The starting design is an 85-residue minibinder that lays a strand alongside a strand of its target, a HicB-like antitoxin from Lactobacillaceae, while a loop and a helix cover the neighboring surface.

Target sequence: MRLVSYSAVFDDILNEPGHYTVTFPDVPGAITDGDSFAAAIFNAQTALGLMLYDQTTLPAVTAQRDIEAANPGKLVTTVAVDLEAAQTQVQVVSVKKNTRIPADIAKQAEAEGINFSAVLTAALKQKLEQEH

Starting binder: GEEEGIERRVYYIEDDGEEFRVEVEIDERSGIATVVARLVDDEGDDVYMVIFPVNIRDSRRRRERLIRLGIEEAIEELKKRLRRR

Predicted structure:
């Protein structure tokens, strides 16, 4: 069990009342929503796990009080995730994370219209098939 | 056929004097909109890239706003990397 927690901001200003858009100020890219507060909290845990499950260095945690001060009029609560559980639930390598690709390779791949996700998936499948 | 349930979009965004190329791949089966944002230098070469898997599985009515948030957060992350040099 590897528990981490971050504050989530729940925003219904542009939504129907009780329908929330969820972001994490400390975890860019952990974005989701819900048609109820319960659904939004549950989906927030999933979004957090999707961004963090394979991170070796985790984002710094900002105190909930400071996030509340920065987001007046919005609901803020802390959301926890078990990163070991999140890693186990990832069954398809279709989720892309922050990555660095050498600029010359990225430029050539774009010029040729190469789909990075498809190439990465194919390459990983090939390596796994050859493992032994 | 080879792209069933996959939608791709490309955006060119200028912000704070920098040019960003953002590609969004929307996969209806997984419910993930993958945001790939690139910072491009004056010669058109990529300097930094981020990839954010935005969860839109339950977001039929709000997916466009979630994708826009993902793009905005990706651009802000690239800007942070520039400042930390």
């Amino acid at each position: 069990m590897r528990l981490v927690s971050y504050s989530a901001v729940f925003d219904d200003i542009l939504n129907e009342p009780g329908h929330y858009t969820v972001t994490f100020p400390d975890v860019p890219g952990a974005i989701t929503d819900g048609d109820s507060f319960a659904a939004a909290i549950f989906n927030a845990q999933t979004a957090l796990g999707l961004m963090l499950y394979d991170q070796t260095t985790l984002p710094a945690v900002t105190a909930q009080r400071d996030i509340e001060a920065a987001n007046p009029g919005k609901l803020v609560t802390t959301v926890a995730v078990d990163l070991e559980a999140a890693q186990t639930q990832v069954q398809v390598v279709s989720v892309k994370k922050n990555t660095r690709i050498p600029a010359d390779i990225a430029k050539q791949a774009e010029a040729e219209g190469i789909n990075f996700s498809a190439v990465l998936t194919a390459a990983l499948k090939q390596k796994l098939e050859q493992e032994h | 056929g080879e792209e069933e349930g996959i939608e791709r979009r490309v955006y060119y965004i200028e912000d704070d004097g920098e040019e960003f190329r953002v590609e969004v791949e929307i996969d209806e089966r997984s419910g993930i909109a993958t945001v790939v944002a690139r910072l491009v230098d004056d010669e058109g070469d990529d300097v930094y890239m981020v990839i954010f898997p935005v969860n839109i599985r339950d977001s039929r009515r709000r997916r466009e706003r979630l994708i826009r948030l993902g793009i905005e957060e990706a651009i802000e992350e690239l800007k942070k990397r520039l400042r930390r040099r």

Binder Asn55 pairs backbone to backbone with target Ile31, which binder Val54, Leu66, Leu69 and Glu73 also touch. The binder's loop reaches the target's Asp33 and Asp35. All structures and binding effects here are computational estimates that only experiments could confirm. Each trial is compared with the incumbent, the best design so far.

What happens when binder Leu69, resting on target Ile31, changes to Tyr? Computed binding goes down. The ring adds contact with target Thr23, but the binder shifts, losing its Arg62 salt bridge to target Asp35 and its Glu73 hydrogen bond to target Gly29. The larger side chain may not fit without displacing its neighbors.

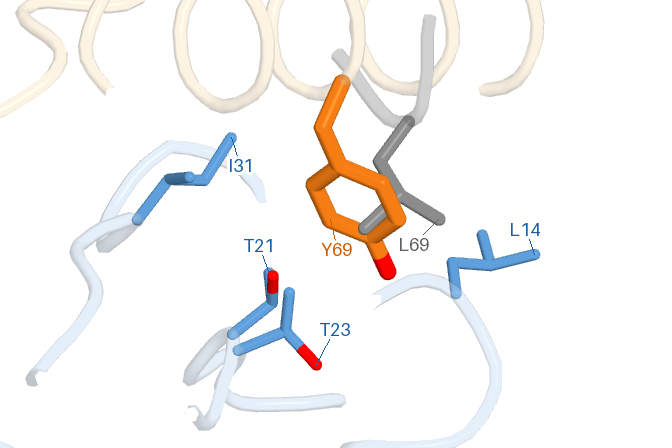
Leu69 to Tyr near target Thr23 and Ile31, with the old side chain gray, the new one orange and target residues blue. Only one of the repeated predictions is pictured each time, with dashes for its possible hydrogen bonds; the discussion ignores those that don't recur across predictions.

How does binder Leu66 to Phe fare, where leucine lies against target Ile31, Thr32 and Asp33? It is predicted to be very harmful. No reliable binding arrangement emerges, perhaps because a rigid ring is too bulky here.

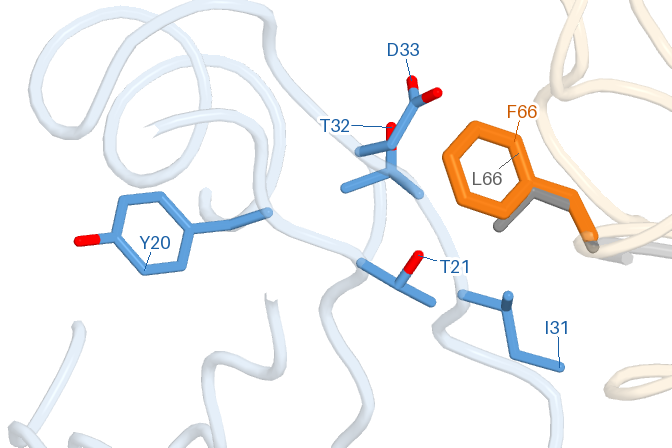
Leu66 to Phe, overlaid on the earlier pose, with target Ile31, Thr32 and Asp33.

What about binder Phe52 to Leu together with Arg62 to Tyr? Phe52 covers target Pro28, Gly29 and Met51, while Arg62 touches target Asn15, hydrogen-bonds to His19 and forms salt bridges with Asp33 and Asp35. Computed binding falls sharply, and the binder's placement becomes uncertain. Losing either the ring or the charge could be responsible.

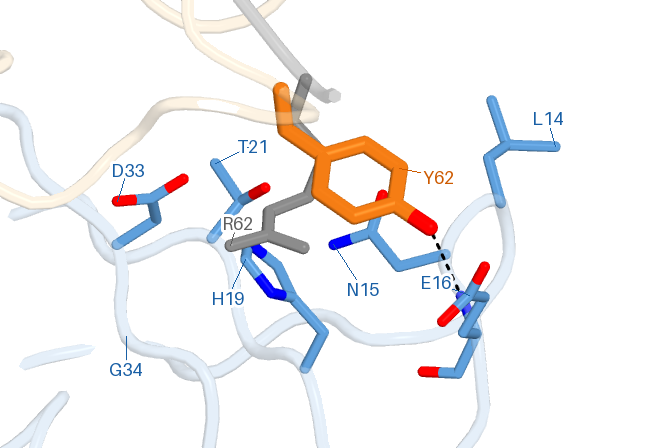
Arg62 to Tyr near target Asn15, His19 and Asp33.

Does binder Lys80 to Arg matter, when the lysine has no stable target contact? The substitution is predicted to be harmless. Arginine keeps the charge and also stays unengaged, though binder Asp46 now meets target Ala103. The incumbent stays.

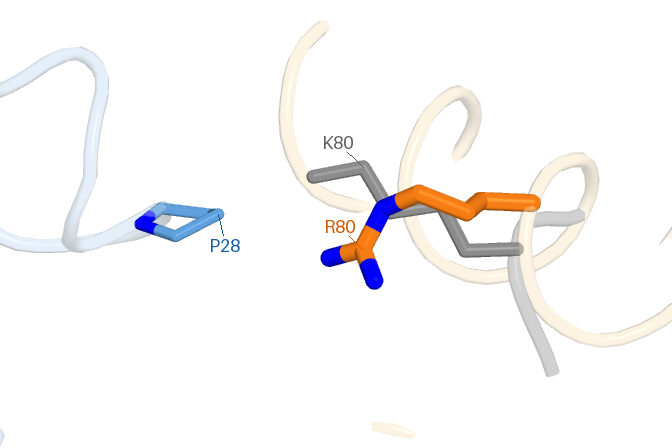
Lys80 to Arg near target Pro28.

What does binder Leu66 to Met do at the contact with target Ile31, Thr32 and Asp33? Computed binding drops. Methionine keeps those partners and adds target Thr21, but the binder moves. Leucine's compact, branched shape probably fits better than a longer, flexible chain.

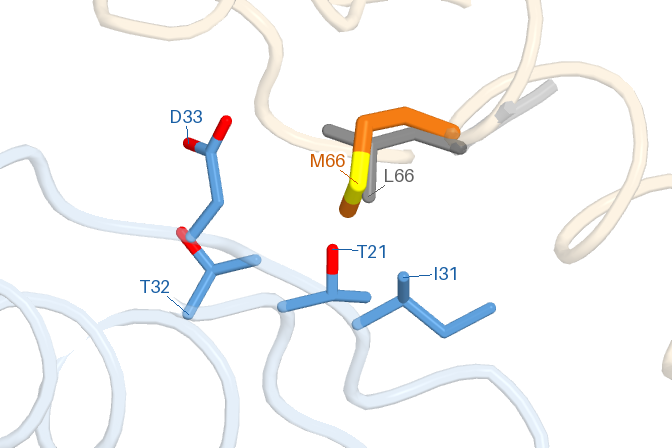
Leu66 to Met among target Thr21, Ile31, Thr32 and Asp33.

What follows from binder Phe52 to Met with Ser59 to Asn? The ring sits on target Pro28, Gly29 and Met51, and the serine hydrogen-bonds to target Asp33. The pair is predicted to be severely harmful, leaving no trustworthy model of the complex. Ring loss is again a suspect, although the loop substitution may contribute.

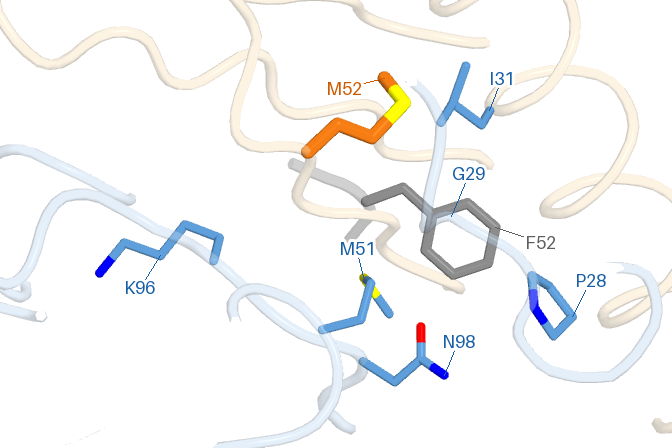
Phe52 to Met, overlaid on the earlier pose, with target Pro28, Gly29 and Met51.

What if binder Arg81, with no lasting hold on the target, changes to Asp? Computed binding goes down. The aspartate gains a hydrogen bond to target Asn98 as the binder shifts. That contact does not explain the decline, though the charge reversal might.

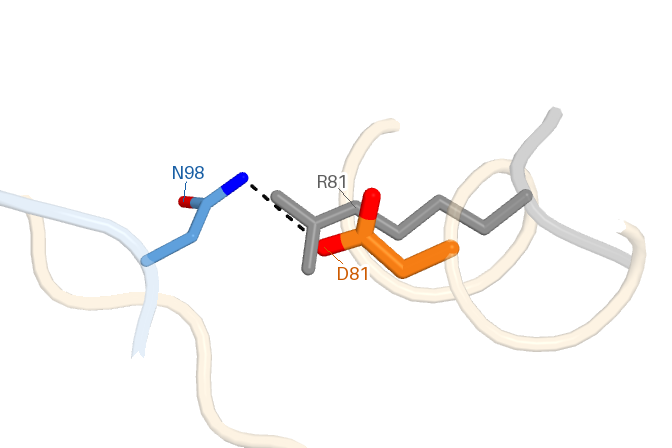
Arg81 to Asp beside target Asn98.

How does binder Ser30 to Arg fare, at a loop position with no regular target partner? Computed binding goes up, making this the incumbent. Arg30 has no consistent contact either, but the binder resettles, and its Asn55 now touches target Ala47 and hydrogen-bonds to the Asn43 backbone. The benefit appears indirect.

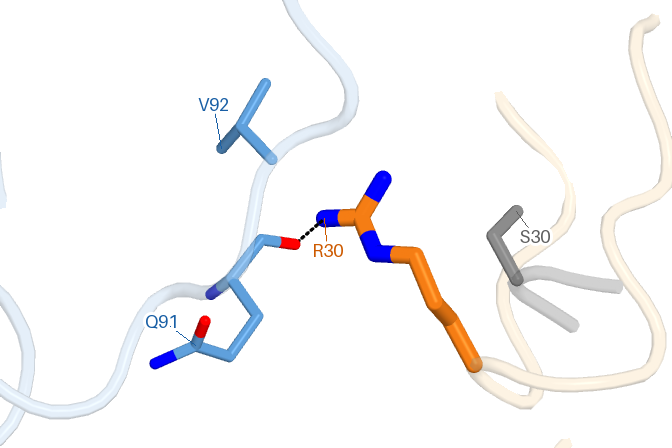
Ser30 to Arg near target Gln91 and Val92.

What comes of binder Phe52 to Tyr with Glu73 to Gln? Phe52 covers target Pro28, Gly29 and Met51, while Glu73 touches target Ile31 and hydrogen-bonds to the Gly29 backbone. The pair is predicted to be helpful, and both are carried forward. Each keeps its contacts, and binder Arg30 now reaches target Val93. Tyrosine preserves the ring, and neutral glutamine may be easier to bury than glutamate, but neither can be credited alone.

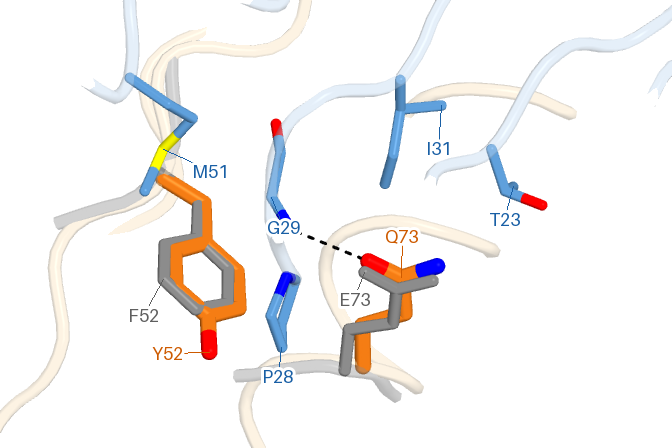
Phe52 to Tyr and Glu73 to Gln around target Pro28, Gly29, Ile31 and Met51.

What is the effect of binder Ile6 to Thr with Leu66 to Asn? Ile6 is away from the interface, whereas Leu66 meets target Ile31, Thr32 and Asp33. Computed binding drops steeply. Asn66 still touches target Ile31 and hydrogen-bonds to Asp33, but binder Asn55 loses its bonds to target Thr32 and Asn43. A polar group probably substitutes poorly for leucine, though Thr6 could also disturb the binder's fold.

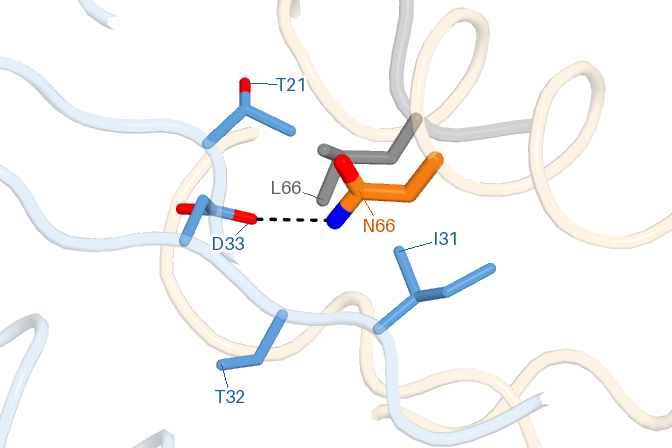
Leu66 to Asn beside target Ile31, Thr32 and Asp33.

And binder Ile6 to Leu with Tyr52 to Leu? Of the two, only the tyrosine engages the target, at Pro28, Gly29 and Met51. The predicted harm is large. Leu52 touches the same residues, so the contacts alone do not explain it. A flat ring may cover this patch better, though the effect of Leu6 cannot be separated.

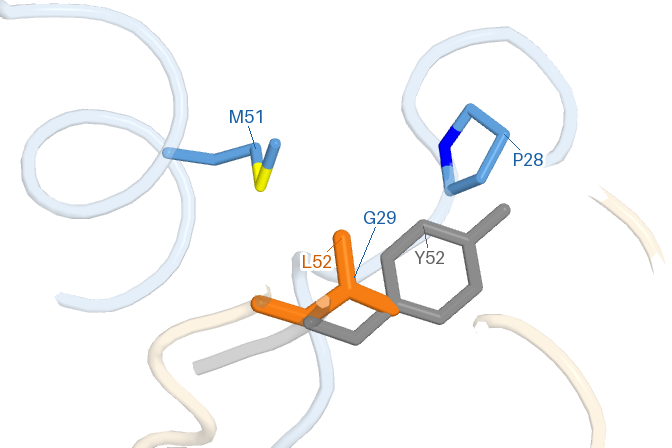
Tyr52 to Leu against target Pro28, Gly29 and Met51.

What happens when binder Gly44, a loop residue with no settled target contact, changes to Pro? Computed binding falls a long way. Proline only grazes target Ala103. The binder shifts, gaining salt bridges from Arg21 and Arg38 to target Glu110 but losing the Asp58 hydrogen bond to target Asn43. Proline may forbid a backbone shape that glycine allows.

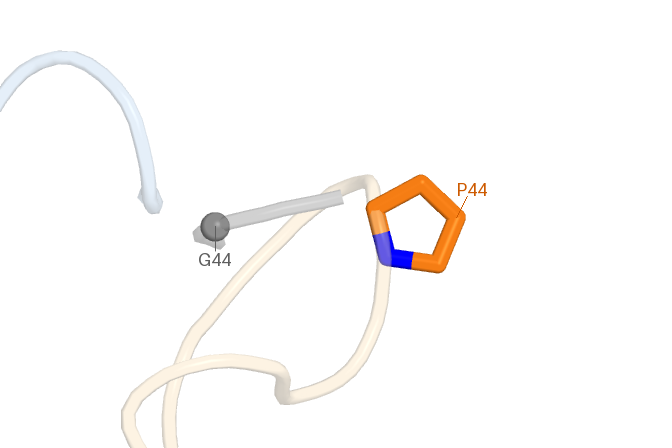
Gly44 to Pro, with the old binder overlaid on the new pose and no target residue near enough to draw.

How does binder Arg62 to Asn fare, where arginine hydrogen-bonds to target His19 and forms salt bridges with Asp33 and Asp35? Computed binding holds about level, so the incumbent remains. In a shifted pose, asparagine keeps the bond to target His19 without the salt bridges, which suggests they contribute little overall.

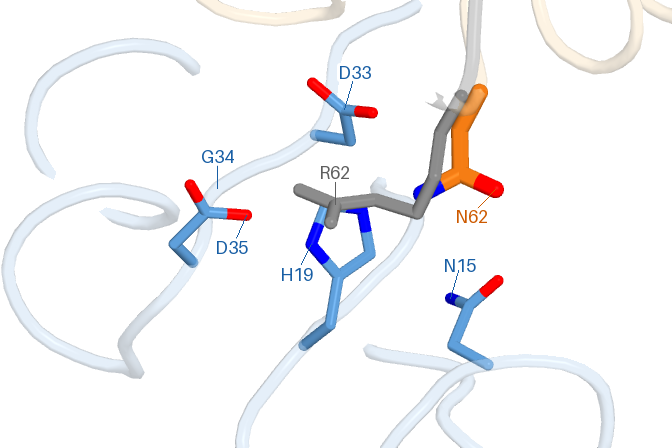
Arg62 to Asn near target His19, Asp33 and Asp35.

What does binder Asn55 to Tyr do? The asparagine makes backbone hydrogen bonds with target Ile31 and Thr32, bonds to the Asn43 backbone and touches Ala47. Computed binding rises, and Tyr55 joins the incumbent. It keeps the strand pairing and spreads across target Thr32 and the helix residues Asn43, Thr46, Ala47 and Leu50. This broader packing probably outweighs the links to target Asp33 that binder Ser59 and Arg62 lose as the pose adjusts.

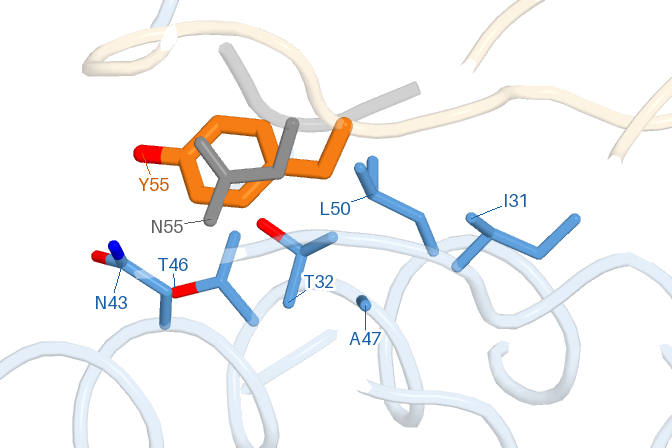
Asn55 to Tyr among target Thr32, Asn43, Thr46, Ala47 and Leu50.

What about binder Tyr52 to Phe with Tyr55 to Asp? The first ring covers target Pro28, Gly29 and Met51, and the second spans target Thr32 and the helix. Together they are predicted to be harmful. Phe52 keeps its partners, while Asp55 holds the target's strand but no longer reaches its helix. That lost packing is the likelier cause, though the trial does not isolate it.

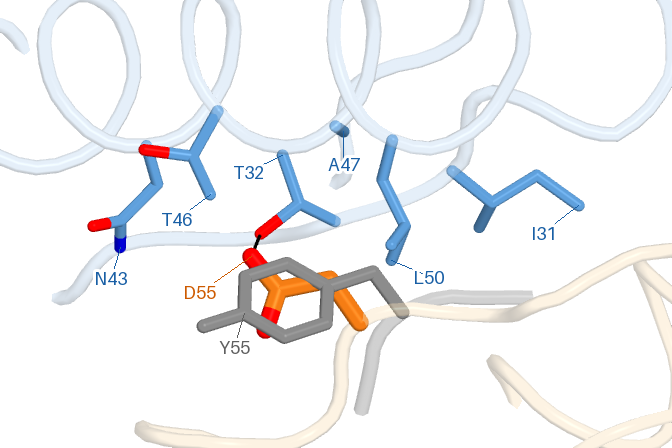
Tyr55 to Asp near target Ile31, Thr32, Ala47 and Leu50.

Does anything change with binder Arg65 to Tyr, where arginine hydrogen-bonds to target Asn15 and the Leu14 backbone? Computed binding barely moves, and the incumbent stands. The binder shifts, the ring settles against target Ile13 and Thr21, and binder Ser59 regains its bond to target Asp33. The exchange seems roughly even.

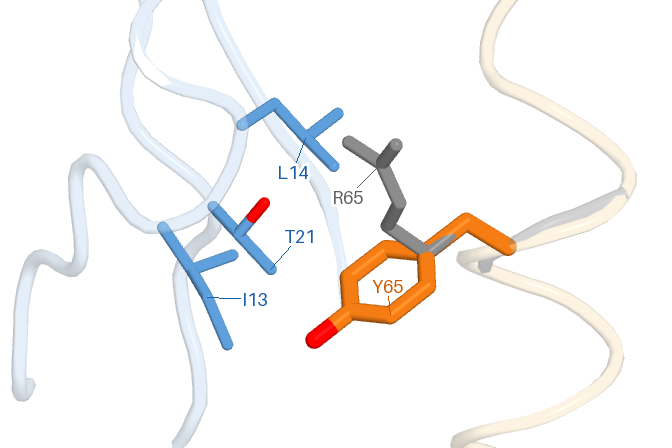
Arg65 to Tyr near target Ile13, Leu14 and Thr21, with the old binder overlaid on the new pose.

What if binder Arg65, bonded to target Leu14 and Asn15, changes to Ala? This is predicted to be harmless and is not carried forward. Alanine makes no persistent contact, while binder Ser59 again bonds to target Asp33 in a shifted pose. The arginine's bonds appear dispensable.

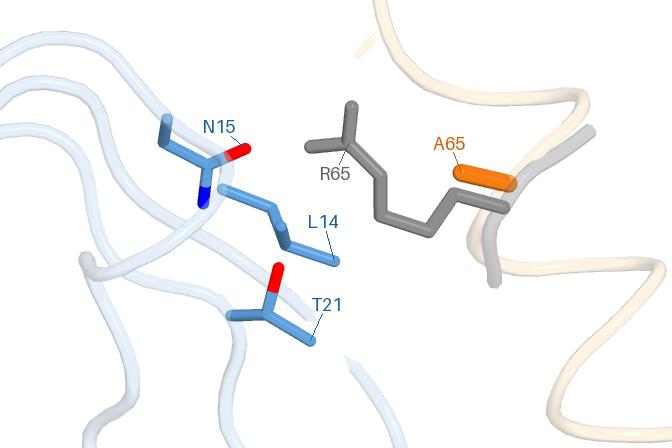
Arg65 to Ala near target Leu14, Asn15 and Thr21.

How does binder Ile32 to Thr affect matters, where isoleucine leans on target Leu50? Computed binding is essentially unchanged, leaving the incumbent in place. Threonine just brushes target Leu50, and binder Ser59 recovers its bond to target Asp33. This hydrophobic contact seems peripheral.

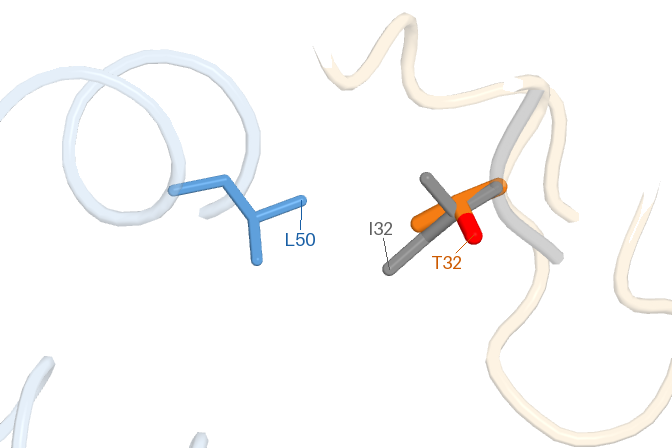
Binder Ile32 to Thr beside target Leu50.

The best design overall carries Ser30 to Arg, Phe52 to Tyr, Asn55 to Tyr and Glu73 to Gln. Its interface is confidently modelled, and its predicted binding is far better than at the start.

Final binder: GEEEGIERRVYYIEDDGEEFRVEVEIDERRGIATVVARLVDDEGDDVYMVIYPVYIRDSRRRRERLIRLGIEQAIEELKKRLRRR

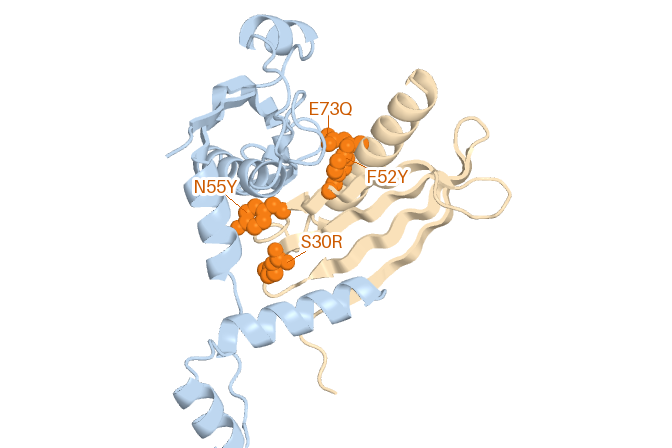
The final complex, with the target pale blue, the binder pale orange and side chains that differ from the start as orange spheres.

For this target, the predictions favor a binder strand paired with target Ile31 and Thr32 and flanked by aromatic rings. Binder position 52 suits Tyr or Phe over target Pro28, Gly29 and Met51, and position 55 suits Tyr against the target's helix. On the binder's helix, leucines at 66 and 69 fit against target Ile31, while Gln73, tested only alongside Tyr52, bonds to the target's Gly29 backbone. Binder Arg30 seems to help indirectly, and positions 32, 62, 65 and 80 allow some latitude.

The predictions argue against larger side chains at binder positions 66 and 69, proline at 44 and aspartate at 81. With less certainty, because they come from paired substitutions, they also disfavor removing the ring at 52, Asp at 55 and Asn at 66. Close fit around the paired strands appears to matter more than extra polar contacts at the edges.